Interviewer: The target is rhodanese from Aerococcus, with this sequence: MNQVTIEEFYDIVKADGSVNILDVRPRELYEEGHVPGAVHFPLSEIEDHLDDLDKDQVYYVICHDGKGSKKGTEILDKNGFNAINVEKGVPDYPGELEK

The starting binder is: NNDSPESARERGIDLYEKLIKAIEDYGGDKETKKFKKKFEKEFKKLLKKGVAKTYKGYIISLKEIVKKLYEENPKYDSELVSSLLHILEYKLNN

Modelled complex:
Amino acid sequence: MNQVTIEEFYDIVKADGSVNILDVRPRELYEEGHVPGAVHFPLSEIEDHLDDLDKDQVYYVICHDGKGSKKGTEILDKNGFNAINVEKGVPDYPGELEK
Amino acid sequence: NNDSPESARERGIDLYEKLIKAIEDYGGDKETKKFKKKFEKEFKKLLKKGVAKTYKGYIISLKEIVKKLYEENPKYDSELVSSLLHILEYKLNN
Repeated sequence: MNQVTIEEFYDIVKADGSVNILDVRPRELYEEGHVPGAVHFPLSEIEDHLDDLDKDQVYYVICHDGKGSKKGTEILDKNGFNAINVEKGVPDYPGELEK
Repeated sequence: NNDSPESARERGIDLYEKLIKAIEDYGGDKETKKFKKKFEKEFKKLLKKGVAKTYKGYIISLKEIVKKLYEENPKYDSELVSSLLHILEYKLNN
């Protein structure tokens, strides 16, 4: 499984504002605040929406504490996508969140 | 000002429904389905007893239900539990 620390992820997002980010948390948490540019992609819905993703792109997967994103990354890996798990989660993100 | 008891009940039910949706967003694994069923049962008991009179009372009662269920079965998904408590704490403070 490919993964990065939350601090490495922050550096990547700062350096490239166009990275693909999937937020697998519940909608209520996503709406409270999410990493700038993150797309809401609830864990339970990933397999139903694989056609929305591009196998030529890299996707960073983030959740609340790291367990949901690990599961989400595993699902994407199994289906041939390029996914990177973000360790920890949105509460540990050091940058500004967007609504 | 606080809501009327009827308004507080409606807001409490709305919050409960948001928590159910959050549980569903985590998916349908066996332990999460068990958590959902027990959470539903506990909330029905809360409504039947009618002890909560304010919106904050519903928030506190929902937090206690989540904590109780996790204490009874620590095999439940810790991210699910922490997410629900985070939602409830945010509502309590805002």

Designer: Every structure and binding outcome here is a computed prediction, not a measurement.

Interviewer: Is the mutant with aspartate in place of the binder's Tyr26 worth synthesizing for tighter binding?

Designer: No, it is predicted to bind worse. Tyr26, in the first helix, rests against the target's Pro26, whereas aspartate only grazes the target's Leu43. A short, charged side chain is probably a poor substitute for a ring beside these nonpolar residues.

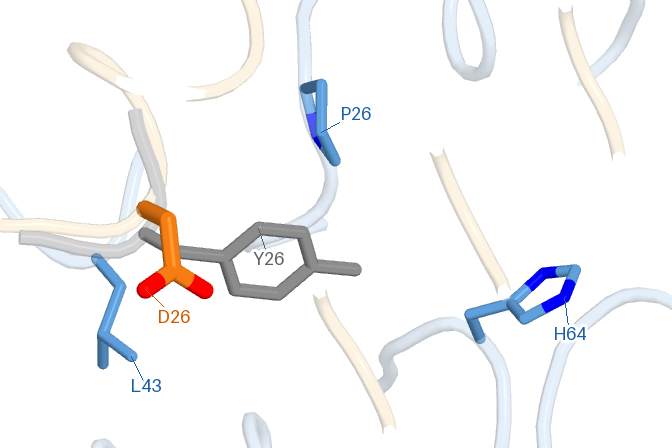
Aspartate (orange) in place of Tyr26 (gray), with the target's Pro26, Leu43 and His64 (blue). These views use one predicted model apiece and draw its polar contacts as dashes; some don't hold up in repeat predictions, and the text doesn't count them.

Interviewer: Is arginine in place of His86 expected to increase affinity?

Designer: No, a decrease is expected. In the binder's fourth helix, His86 lies against the target's Leu29 and His64 and hydrogen-bonds to its Glu32. Arginine keeps the packing and makes a salt bridge to Glu32, so the contacts don't explain the loss.

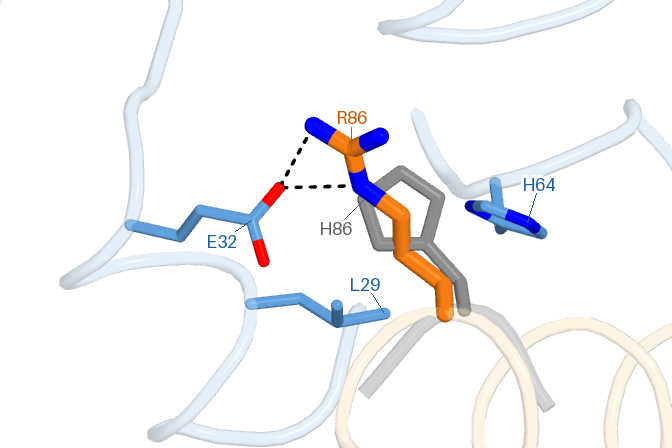
Arginine in place of His86, with the target's Leu29, Glu32 and His64.

Interviewer: Where does glutamine in place of Glu79 belong: stronger binder, weaker binder or no change?

Designer: Predicted weaker, by a wide margin, and no reliable complex emerges. Glu79, in the fourth helix, nestles against the target's Cys63, His64 and Asp65 and hydrogen-bonds to the backbone of His64, Asp65, Lys67 and Gly68. Backbone NH groups can cradle an anion, so I infer that the charge matters, even with Asp65 nearby.

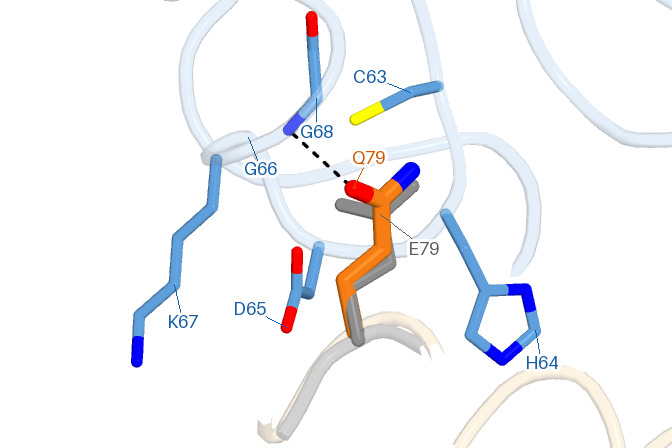
Glutamine in place of Glu79, with the target's Cys63 through Gly68.

Interviewer: Would threonine in place of Ser83 bind more weakly or more strongly than the parent sequence?

Designer: Much more weakly, the prediction says. Ser83, also in the fourth helix, only brushes the target's Leu29 and His64, yet with threonine the placement becomes uncertain. Branching next to the backbone may suit this helical position poorly.

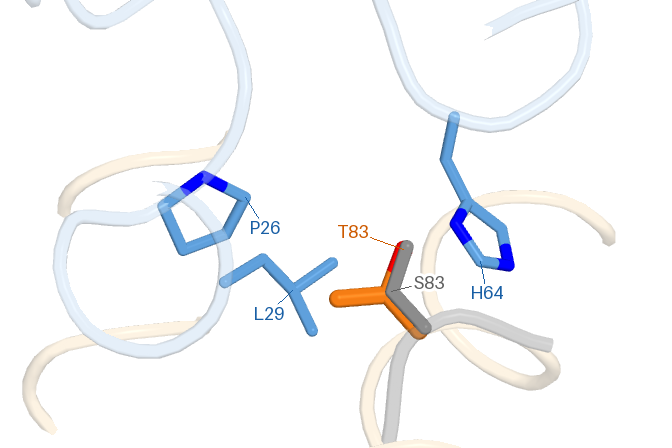
Threonine in place of Ser83, with the target's Pro26, Leu29 and His64.

Interviewer: Is tyrosine in place of Ala22 a gain, a loss or neutral?

Designer: A large predicted loss. Ala22, in the first helix, sits against the target's Pro26, and the mutant has no dependable binding mode. There is probably too little room for a ring.

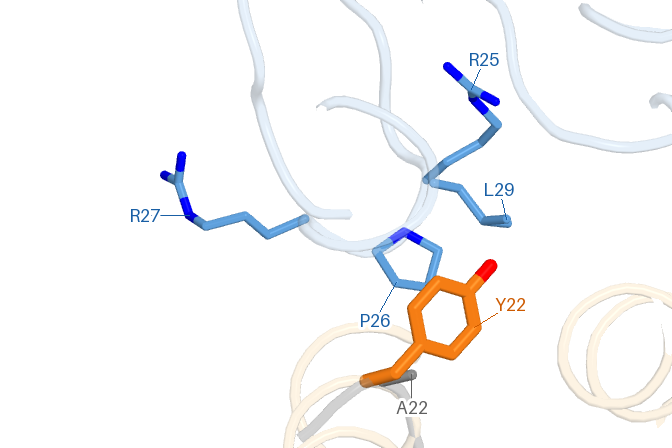
Tyrosine in place of Ala22, laid onto the parent sequence's pose, with the target's Arg25, Pro26, Arg27 and Leu29.

Interviewer: Would tyrosine in place of Glu79 be worth making?

Designer: No, predicted binding is far worse, and the model cannot settle on a complex. A bulky neutral ring presumably cannot reproduce glutamate's hydrogen bonds to the target's backbone around His64.

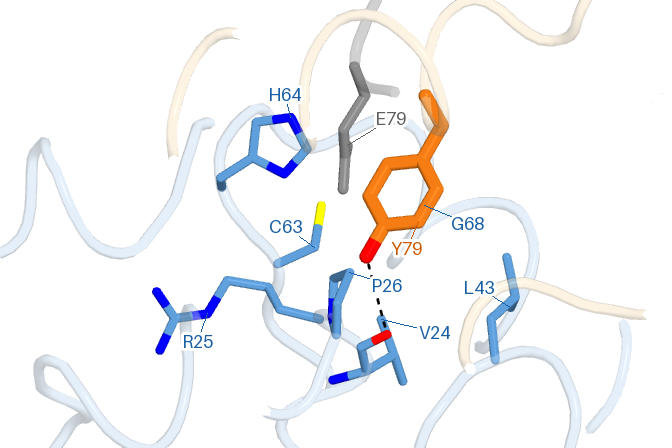
Tyrosine in place of Glu79, with target residues including Arg25, Pro26, Cys63 and His64.

Interviewer: Should tryptophan in place of Ser78 raise affinity?

Designer: No, it is expected to lower it. Ser78, in the fourth helix, hydrogen-bonds to the target's Lys67. Tryptophan loses that bond and only skims Lys67 and Asp65, so its large surface seems to earn little at this polar spot.

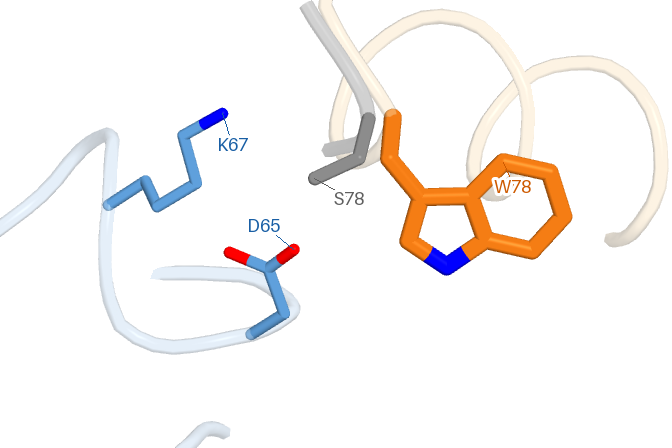
Tryptophan in place of Ser78, with the target's Asp65 and Lys67.

Interviewer: How would you classify phenylalanine in place of Glu79?

Designer: As a much weaker binder in the prediction, with no trustworthy pose. Phenylalanine's side chain cannot hydrogen-bond as glutamate does, which would leave the target's backbone groups without a partner.

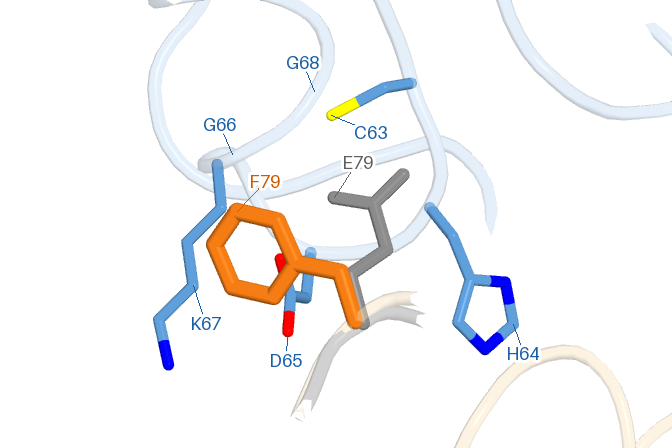
Phenylalanine in place of Glu79, laid onto the parent sequence's pose, with the target's Cys63 through Gly68.

Interviewer: Is glutamate in place of Asp25 weaker or stronger than the parent sequence?

Designer: Stronger, as modelled, so it joins the parent sequence. Both residues, in the first helix, touch the target's Pro26 and Pro42, hydrogen-bond to its Arg27 backbone and bond to Ser44 through their own backbone. A backbone bond to the target's Leu43 goes, as does the binder's Tyr26 contact with Pro26, while Glu79 gains packing against the target's Lys67. The extra length may ease the fit, but the contacts give no clear reason.

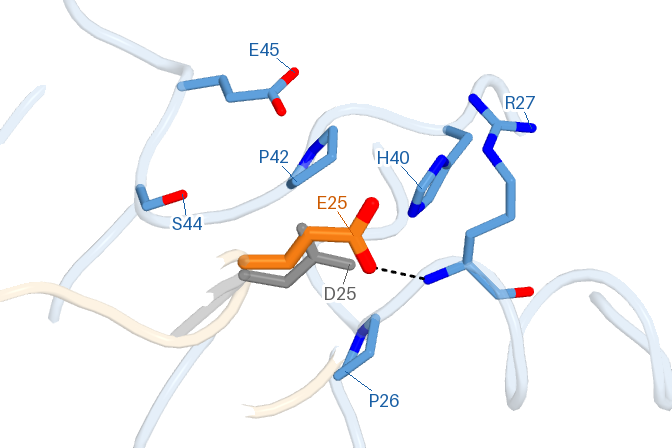
Glutamate in place of Asp25, with the target's Pro26, Arg27, Pro42, Ser44 and Glu45.

Interviewer: What label does arginine in place of Tyr90 get: gain, loss or neutral?

Designer: A predicted loss. Tyr90, in the fourth helix, leans on the target's Glu32. Arginine does too and adds a salt bridge, while Glu79 loses its packing against the target's Lys67. Perhaps an exposed charge pair is worth less than a rigid ring.

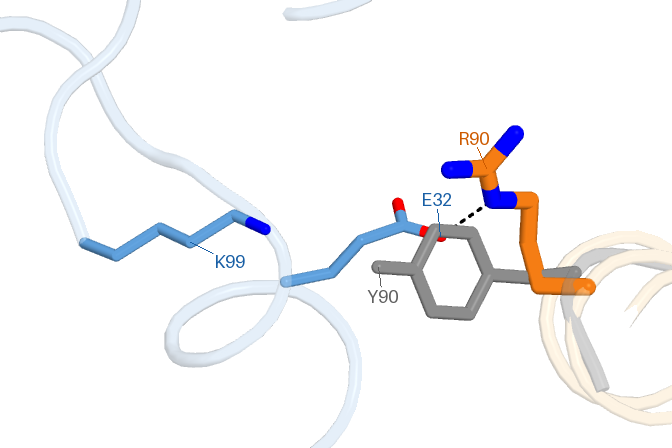
Arginine in place of Tyr90, with the target's Glu32 and Lys99.

Interviewer: Is methionine in place of Lys63 worth synthesizing?

Designer: Yes, it is predicted to bind better, and it is carried forward. Neither residue at this third-helix position makes steady contact with the target. The binder's Tyr26 now rests on the target's Leu43, so the effect may be indirect.

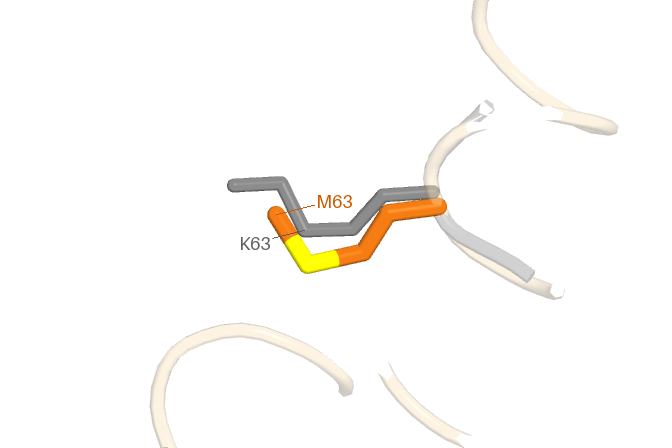
Methionine in place of Lys63, with no target residue near enough to draw.

Interviewer: Do you expect higher affinity from isoleucine in place of Ala22?

Designer: No, I expect a steep drop, and the complex is no longer reliably predicted. Like tyrosine, isoleucine is bulkier than alanine, which suggests that the space against the target's Pro26 takes only a small side chain.

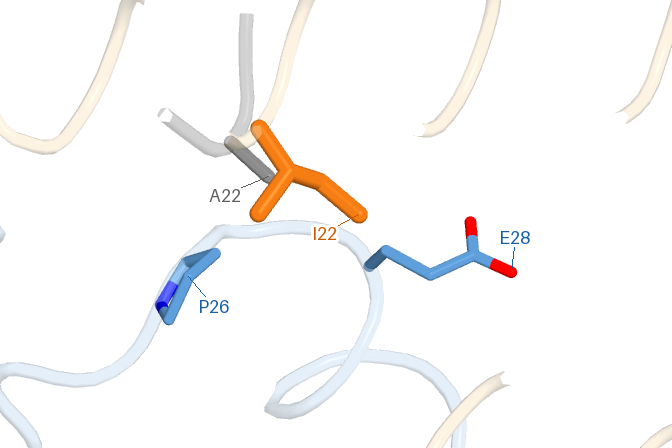
Isoleucine in place of Ala22, with the target's Pro26 and Glu28.

Interviewer: And methionine in place of Glu79: stronger, weaker or unchanged?

Designer: Predicted far weaker, without a credible binding mode. Methionine is unbranched and roughly glutamate's size, but it has no carboxylate to offer the target's backbone. Together with glutamine and the aromatics, that points to a need for the negative charge.

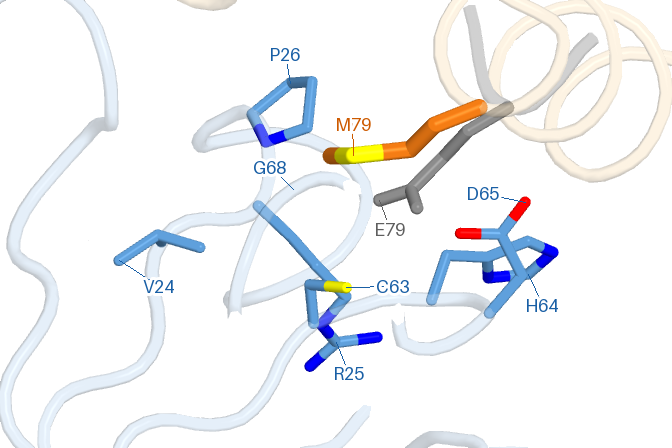
Methionine in place of Glu79, with target residues including Cys63, His64, Asp65 and Gly68.

Interviewer: How would lysine in place of Gly28 compare with the parent sequence?

Designer: It is predicted to bind more strongly, and it is kept. Gly28, in a binder loop, has no lasting contact with the target. Lysine reaches the target's Ser44 and forms a salt bridge with its Asp48, probably extending the interface along an acidic edge.

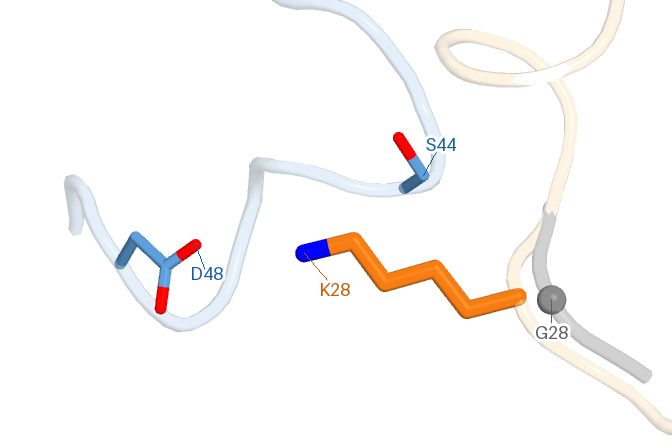
Lysine in place of Gly28, with the target's Ser44 and Asp48.

Interviewer: Gain, loss or neutral for methionine in place of Ile87?

Designer: A loss, as computed. Both residues lie against the target's Glu28 and Leu29 from the fourth helix, but the mutant loses the salt bridge between the binder's Lys91 and that Glu28. The more rigid isoleucine may hold this patch in better order.

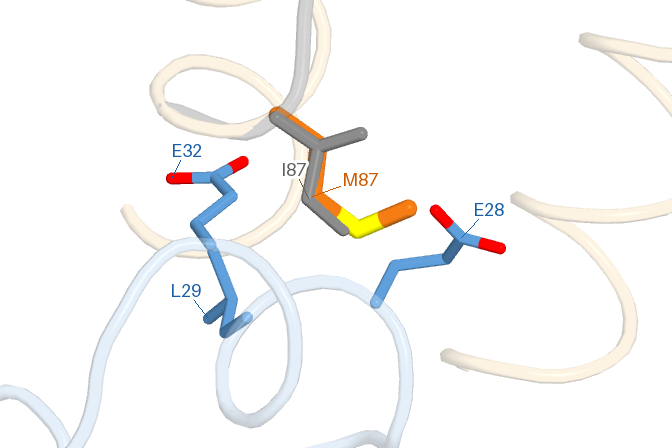
Methionine in place of Ile87, with the target's Glu28, Leu29 and Glu32.

Interviewer: Would you synthesize the mutant with methionine in place of Ser83?

Designer: Yes, tighter binding is predicted, and it becomes the parent sequence. Where serine hardly reaches the target, methionine settles against its Arg25, Pro26, Leu29 and His64. The binder's Glu25 regains the backbone bond to Leu43, though Lys18 leaves the target's Glu28 and Glu79 loses its bond to the Lys67 backbone. A long, unbranched chain seems to fill a hollow that threonine cannot.

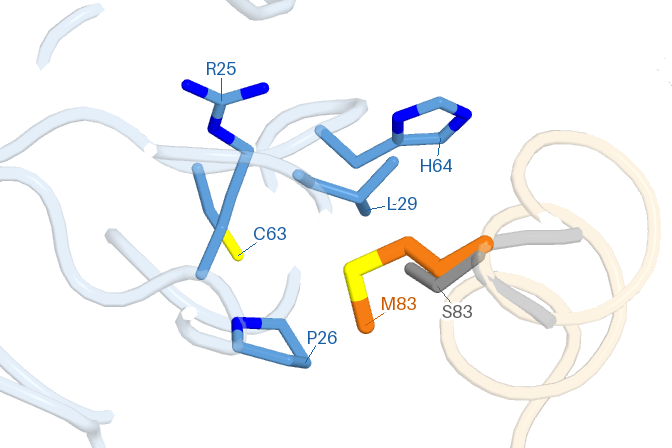
Methionine in place of Ser83, with the target's Arg25, Pro26, Leu29, Cys63 and His64.

Interviewer: Is serine in place of Glu25 expected to improve affinity?

Designer: No, a decline is expected. Serine keeps the backbone bonds to the target's Leu43 and Ser44, but gives up the packing against Pro26 and Pro42 and the bond to Arg27. Those contacts apparently outweigh both the relief from like charge near the target's Glu45 and the return of the binder's Lys18 to Glu28.

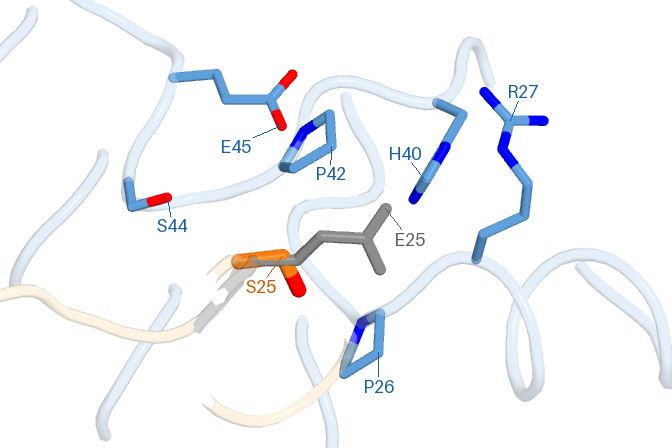
Serine in place of Glu25, with the target's Pro26, Arg27, Pro42, Ser44 and Glu45.

Interviewer: Which category fits glutamine in place of His86: stronger, weaker or no change?

Designer: Essentially no predicted change, so histidine stays. Glutamine keeps the packing against the target's Leu29 and His64 but loses the Glu32 hydrogen bond, while the binder's Lys18 gains a salt bridge to the target's Glu28. Either the lost bond matters little or the new one compensates.

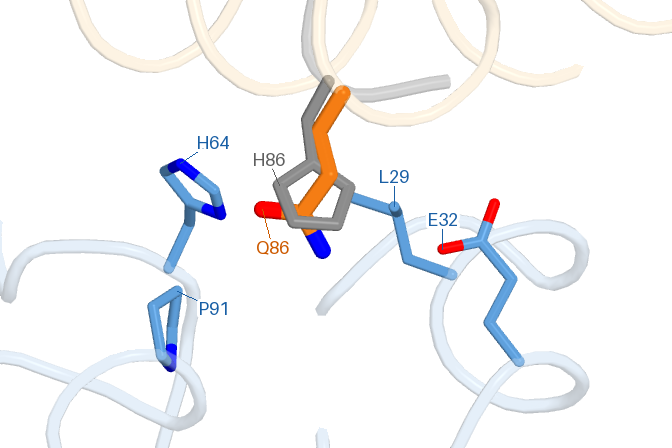
Glutamine in place of His86, with the target's Leu29, Glu32, His64 and Pro91.

Interviewer: Which design comes out best overall?

Designer: The one combining Glu25, Lys28, Met63 and Met83. It has a confidently modelled interface and is predicted to bind far better than the start. Its sequence is: NNDSPESARERGIDLYEKLIKAIEEYGKDKETKKFKKKFEKEFKKLLKKGVAKTYKGYIISLMEIVKKLYEENPKYDSELVSMLLHILEYKLNN

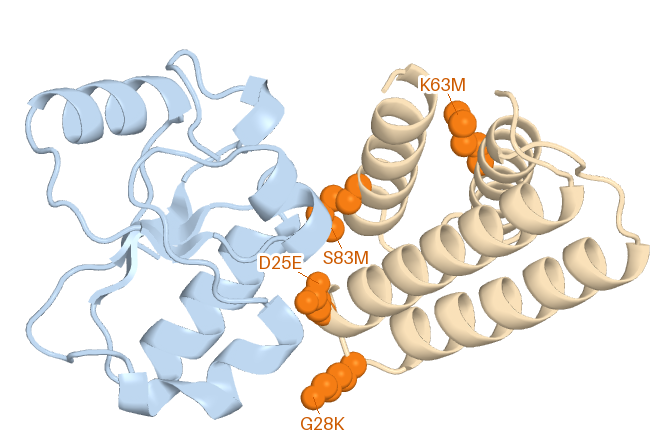
The final complex, with the target pale blue, the binder pale orange and the changed side chains as orange spheres.

Interviewer: What does this target want from a binder?

Designer: The predictions favor glutamate at binder position 79, bonded to the backbone of the target's loop around His64, and a small alanine at 22 against the target's Pro26. Every replacement tried at either position is heavily penalized.

Around those anchors, they favor methionine at 83 to fill the hollow by the target's Leu29, and glutamate at 25 to reach its Pro26, Arg27 and Pro42. Lysine at 28 contacts the target's Ser44, though its bridge to Asp48 does not persist in the final model. Methionine at 63 seems to help indirectly. Tyr26, Ser78, Ile87 and Tyr90 are best left alone, and position 86 accepts histidine or glutamine.

They argue against neutral residues at 79, bulk at 22 or 78, threonine at 83, and short side chains at 25 or 26. They also disfavor arginine at 86 or 90, where a new salt bridge to the target's Glu32 comes with weaker predicted binding.